Designing a nanobody against a Clostridia L7Ae family ribosomal protein

Target, ribosomal protein L7Ae family protein from Clostridia: MKPDKVLSLLGLSKKAGKIESGNFCVEKAVKAGKAYLVLIANDASANTKKDIENMCSYYEVPWKFYGDKDSLGTAIGNEYRVCVALTDEGFAKAIEKLL

Starting nanobody binder, numbered sequentially along its chain: DVQLVESGGGLVQAGGSLRLSCAASGFTFSDYVMYWGRQAPGKGREWVSGILQSPGIIAYASSVKGRFTISRDNAKNTLYLQMNNLKPEDTALYYCAKLYYGHGQPYEYWGQGTQVTVSS

Predicted structure:
């Protein structure tokens, strides 16, 4: 099975220091105007999904559902992550083109 | 078995150029993101540049942008790093790496590295 290109870009974004992960760090990045794209795990809780969606809409940050908590976490060398934020416009645009 | 073998390192004067190669085997090279990292004496490992499978989406660390060019030849299973306008601070062991995604498996695989030394 070929590696997932979105997850590959998340891994590269992590190596480049251009990704934040988890509710707190993603919220901080979005509110600081540093986030260019937020990905939300499909198996995040309904409350978590709603909170992140509302925040991103308010701050005008694009967001998409992608993968699950396991795949998002594994892509960046962690176990589980409900969400990630891309803090580089180039990585964010490249990922959006694959969605 | 995954093998990554770097070559092309050496001693070069500041302002000079080197081209590094990384020969890959043991996996379908064209399916994976590849990157170059480096480790200077007494320092931690630093990410340098990465390239997507194909077509290449390419990223560089700010310290090398405009001077280094990453590329890959999927037919030859080889990753390259063209290094121009080298500076003494570029002195490091340069290694290539394969990013891997799967449950319970290593996040990345490393080569042994090739030494680059830039003198004034």

All structures and effects on binding given here come from computation, not experiment.

1. Problem: The binder's Gly50 grazes target Leu12, its Leu52 rests on Leu9, and its Leu99 meets Gly11, Leu12 and Lys15. Does G50A/L52F/L99I weaken or strengthen its grip? Solution: It greatly weakens the predicted grip, so the starting design remains the running best. No reliable pose emerges, and no single substitution can be blamed.

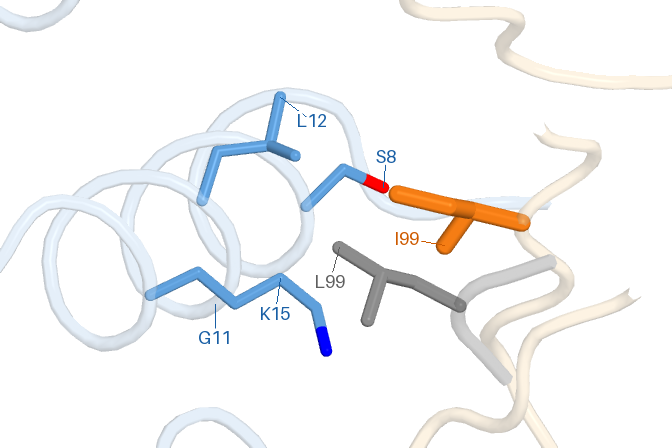
L99I is shown with the old side chain gray, the new one orange, and target Ser8, Gly11, Leu12 and Lys15 blue. Dashes in these pictures mark polar contacts in a single prediction; the text follows the consensus of the predictions, so the two can differ.

2. Problem: Binder Tyr107 lies against target Lys15, Ile76 and Gly77. What happens to binding with Y107I? Solution: Predicted binding gets weaker, and tyrosine stays. The new contacts are uncertain, but a smaller, branched side chain may cover this patch less well than the ring.

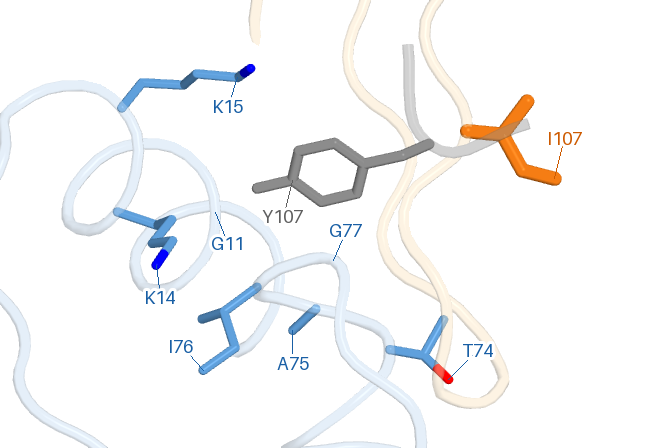
Y107I is overlaid on the earlier pose, near target Lys15, Ile76 and Gly77.

3. Problem: Binder Tyr35 and Tyr107 both touch target Lys15. Does Y35R/Y107Q help, hurt or make no difference? Solution: It hurts predicted binding badly and is dropped. The variant cannot be placed reliably. Losing both rings and adding positive charge near a lysine could each contribute.

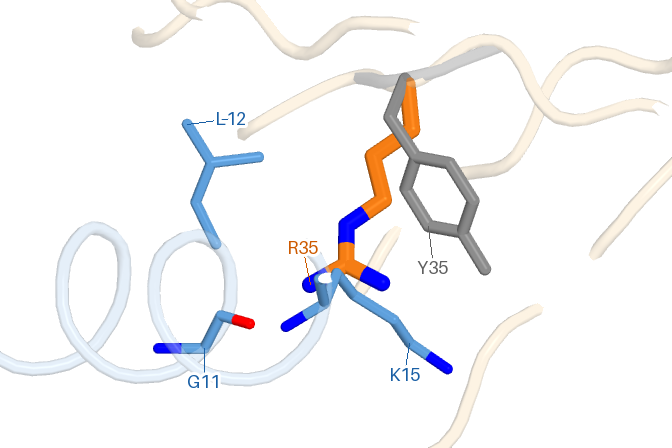
Y35R is overlaid on the earlier pose, near target Gly11, Leu12 and Lys15.

4. Problem: Binder Gly102, in CDR3, just brushes target Thr74. What is the effect of G102N on binding? Solution: Negative, by a wide predicted margin, so glycine stays. With no dependable pose, contacts cannot explain the loss.

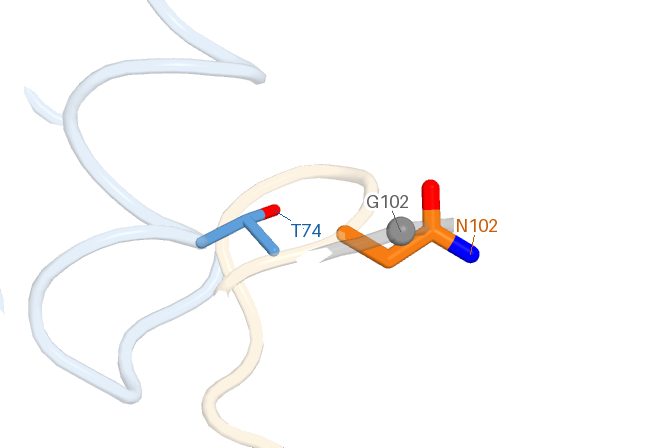
G102N is overlaid on the earlier pose, beside target Thr74.

5. Problem: The binder's Ile57 touches target Ala94, its Leu99 meets Gly11, Leu12 and Lys15, and its Tyr101 meets Leu7 and Ala75. How does I57L/L99G/Y101F change affinity? Solution: It is expected to lower it, and the variant is discarded. The pose is uncertain. Removing the Leu99 side chain may leave a gap, though that substitution is not isolated.

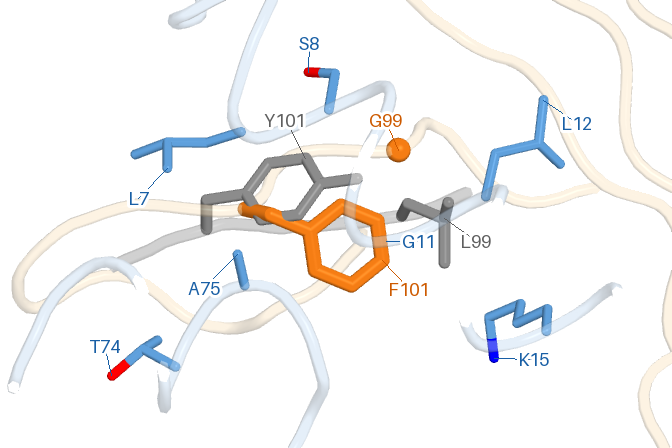
L99G/Y101F appears with target Leu7, Gly11, Leu12, Lys15 and Ala75.

6. Problem: In CDR1, binder Asp31 touches target Lys2, and binder Val33 sits on Ser8 and Leu12. If the binder carried D31I/V33W, would binding get stronger? Solution: No, it is predicted to weaken sharply, and neither substitution is kept. No clear pose results. Tryptophan may crowd the target helix, while isoleucine removes a negative charge near a lysine.

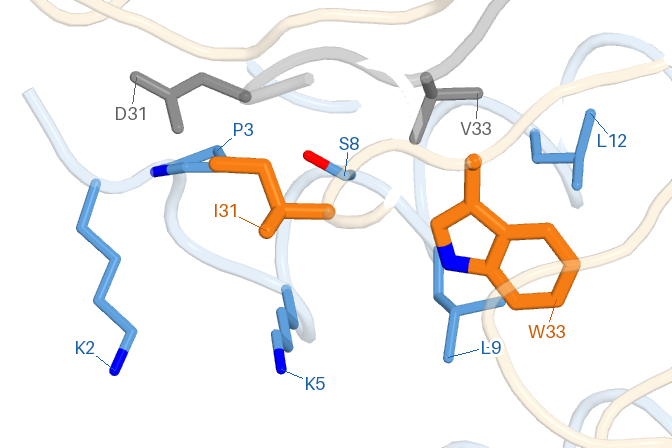
D31I/V33W appears with target Lys2, Lys5, Ser8 and Leu12.

7. Problem: Binder Gly50 makes only glancing contact with target Leu12. Does G50I weaken or strengthen the grip? Solution: It weakens the modelled grip severely, so glycine stays. Although the pose is unresolved, this and the earlier variant containing G50A suggest little room for a side chain.

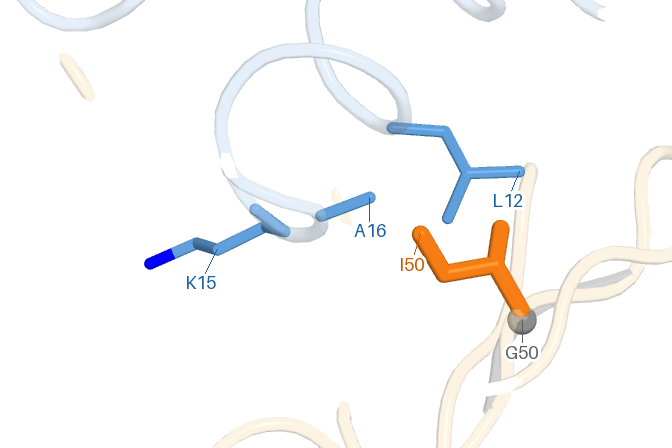
G50I is overlaid on the earlier pose, near target Leu12, Lys15 and Ala16.

8. Problem: Binder Ala59 rests against target Phe91. What happens to binding with A59V? Solution: Predicted binding is roughly unchanged, and the running best keeps alanine. Valine still touches Phe91. Binder Tyr35 gains target Leu12 and binder Leu52 gains Lys5, while binder Trp47 loses Lys15. The site seems to accept a slightly larger nonpolar group without benefit.

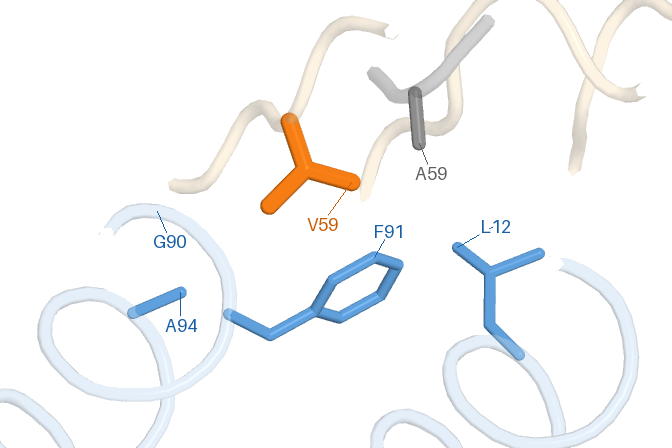
A59V appears with target Leu12, Gly90, Phe91 and Ala94.

9. Problem: The binder's Tyr101 touches target Leu7 and Ala75, its His103 hydrogen-bonds to Asp70, and its Glu108 forms a salt bridge with Lys15. Is Y101F/H103G/E108F helpful, harmful or neutral? Solution: Very harmful to predicted binding, so it is dropped. No trustworthy pose emerges. Removing these polar groups together may be costly, but their shares cannot be separated.

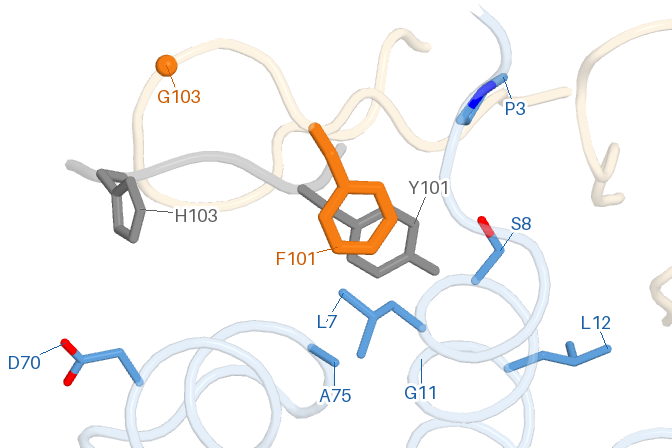
Y101F/H103G appears with target Leu7, Asp70 and Ala75.

10. Problem: Binder Val33 sits on target Ser8 and Leu12. What is the effect of V33Y on binding? Solution: Negative, as computed, so valine stays. The new contacts are unclear, but both aromatic replacements tried here fit the idea of a tight space against the helix.

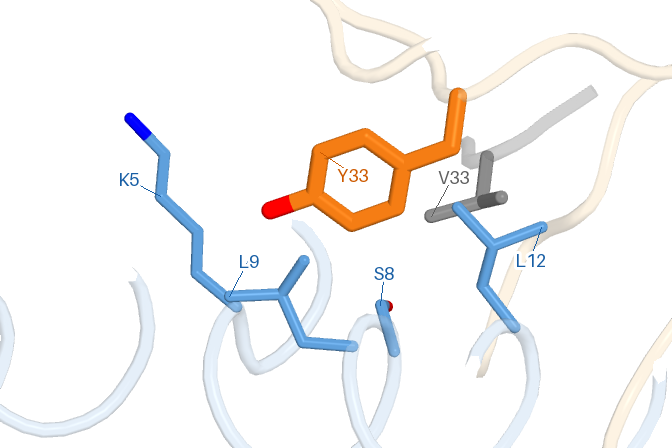
V33Y appears with target Lys5, Ser8, Leu9 and Leu12.

11. Problem: The binder's Ile57 touches target Ala94, its Tyr101 meets Leu7 and Ala75, and its Glu108 pairs with Lys15. How does I57L/Y101F/E108F change affinity? Solution: Predicted affinity falls steeply, and the running best stands. The pose is undetermined. Every variant containing Y101F has lost ground, so the hydroxyl may matter, but other substitutions always accompany it.

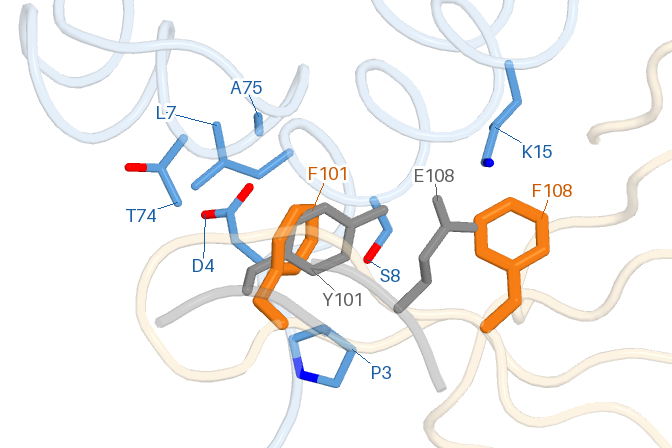
Y101F/E108F appears with target Leu7, Lys15 and Ala75.

12. Problem: Binder Ser54 grazes target Lys5, and binder Tyr107 covers Lys15, Ile76 and Gly77. Would binding get stronger with S54M/Y107D? Solution: No, it is predicted to weaken, and the pair is discarded. Neither new residue holds a lasting target contact. Aspartate's charge apparently cannot replace the ring's packing, despite the nearby lysine, although S54M may also contribute.

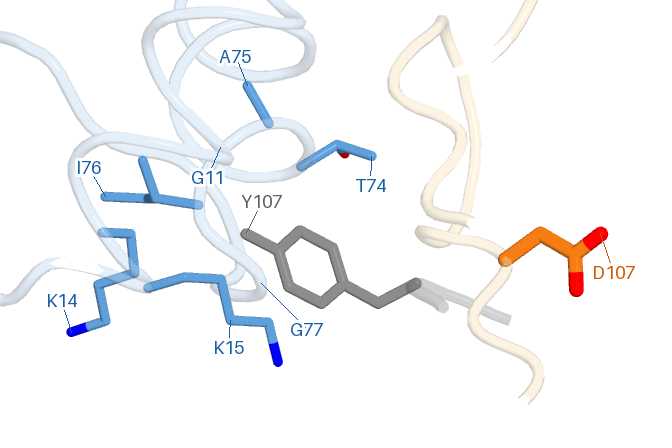
Y107D appears with target Lys14, Lys15, Ile76 and Gly77.

13. Problem: Binder Leu99 meets target Gly11, Leu12 and Lys15, and binder Glu108 pairs with that lysine. Does L99W/E108K weaken or strengthen the grip? Solution: It weakens the predicted grip and is not kept. Without a reliable pose, crowding by tryptophan and repulsion between lysines are only possible explanations.

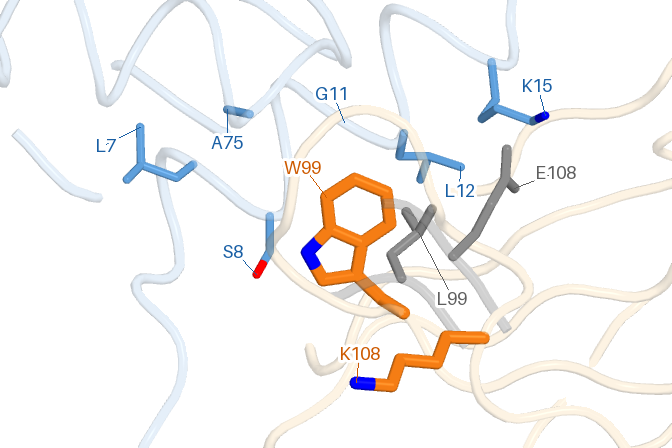
L99W/E108K appears with target Ser8, Gly11, Leu12 and Lys15.

14. Problem: Binder Leu52, in CDR2, rests on target Leu9. What happens to binding with L52Y? Solution: Predicted binding improves greatly, and this variant becomes the running best. Tyr52 keeps Leu9 and also reaches target Lys5. The pose shifts: binder Tyr35, Ile57 and Tyr100 gain target Leu12, Phe91 and Pro3, respectively, while binder Trp47 loses Leu12 and binder Ala59 loses Phe91. The broad ring may span neighboring helix turns and seat the binder better. The similar L52F came with other substitutions that could have masked a benefit.

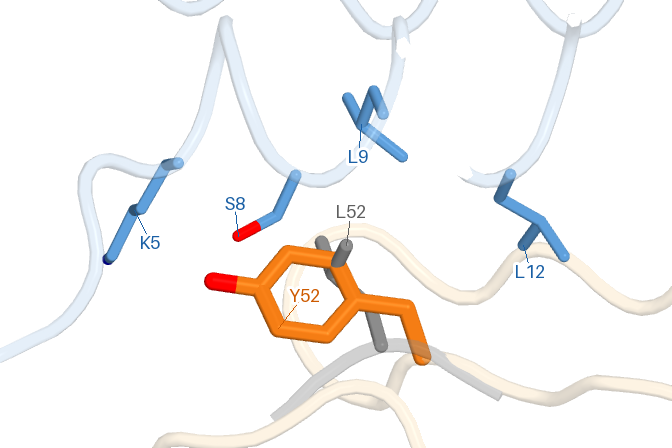
L52Y appears with target Lys5, Ser8, Leu9 and Leu12.

15. Problem: Binder Gly102 now brushes target Asp4 and Leu7, and binder Pro106 rests on Thr74. Does G102L/P106K help, hurt or make no difference? Solution: It helps predicted binding, and both substitutions join the running best. Leu102 reaches target Met1, while Lys106 only skims Thr74. Binder Asp31 trades target Lys2 for a salt bridge with Lys5, and binder Ala59 gains Ala16. Binder Tyr52 and Tyr101 lose Lys5 and Gly11, respectively. The new nonpolar contacts and charge pair may explain the gain, but neither substitution is tested alone.

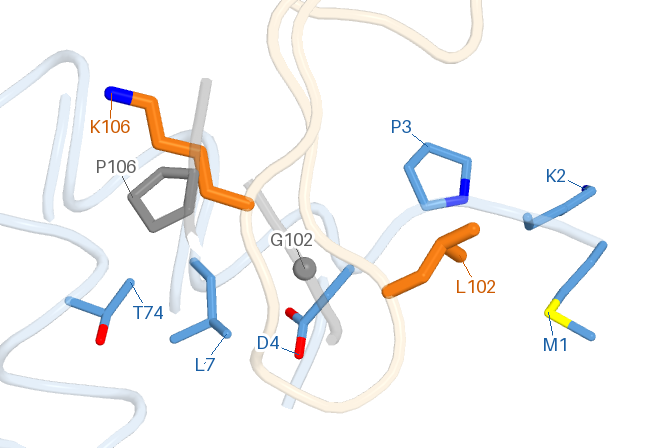
G102L/P106K appears with target Met1, Asp4, Leu7 and Thr74.

16. Problem: In the running best, binder His103 has no persistent target contact. What is the effect of H103G? Solution: Neutral for predicted binding, so the running best is unchanged. Glycine makes no lasting contact either, suggesting that the side chain is dispensable in this pose.

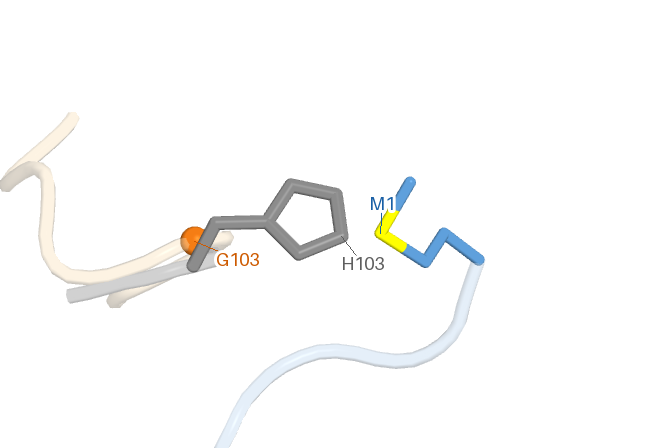
H103G appears with target Met1.

17. Problem: Binder Ile57 now touches target Gly90, Phe91 and Ala94, while binder His103 and Glu108 lack stable target partners. How does I57L/H103G/E108L change affinity? Solution: It is expected to raise it, and the variant becomes the running best. Leu57 keeps Gly90 and Phe91, while Gly103 and Leu108 remain unengaged. Binder Leu99 and Leu102 gain target Ser8 and Pro3, respectively. Binder Tyr35 loses Leu12 and Lys15, and binder Ala59 loses Leu12. Since H103G alone is neutral, I57L, E108L or the combination probably matters, but the contacts offer no clear explanation.

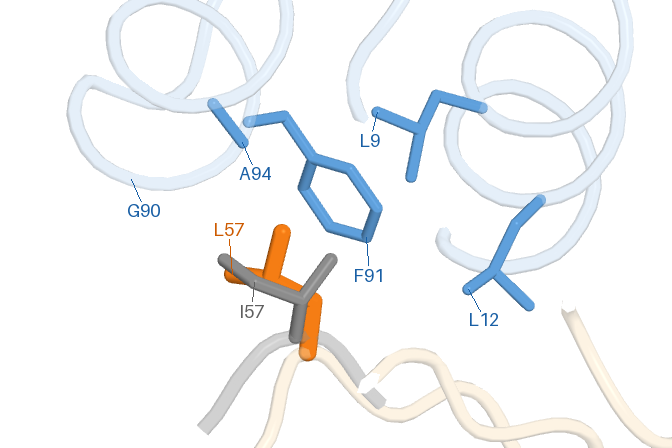
I57L appears with target Gly90, Phe91 and Ala94.

The best design overall carries L52Y/I57L/G102L/H103G/P106K/E108L. Its interface is confidently modelled, and it is predicted to bind far better than the starting design.

Final sequence: DVQLVESGGGLVQAGGSLRLSCAASGFTFSDYVMYWGRQAPGKGREWVSGIYQSPGLIAYASSVKGRFTISRDNAKNTLYLQMNNLKPEDTALYYCAKLYYLGGQKYLYWGQGTQVTVSS

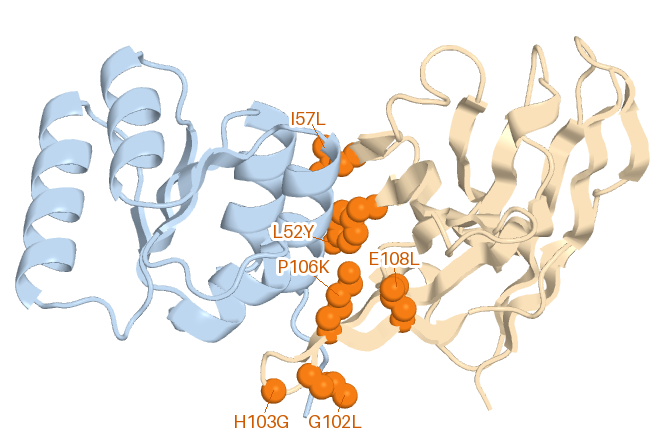
The final complex is shown with the target pale blue, the binder pale orange, and side chains that differ from the start as orange spheres.

The predictions favor mostly nonpolar coverage of the target's N-terminal loop and helix. Tyrosine at binder position 52, against target Leu9, is the only substitution that helps in isolation. Along that helix, the binder's compact Val33 meets Ser8 and Leu12, its Leu99 meets Ser8, its Trp47 and small Ala59 meet Lys15, and its acidic Asp31 pairs with Lys5. Binder Tyr32 and Leu102 cover target Pro3, with the leucine also reaching Met1, while binder Leu57 covers Gly90 and Phe91 on another helix. Binder Tyr101 lies against target Leu7, Ser8 and Ala75 and hydrogen-bonds to the backbones of Asp4 and Ala75.

In the starting pose, the predictions disfavor bulk at binder position 50, aromatic rings at 33, asparagine at 102 and loss of the Tyr107 ring. Replacing binder Leu99 or Tyr101 also looks risky, though that evidence comes only from combined substitutions.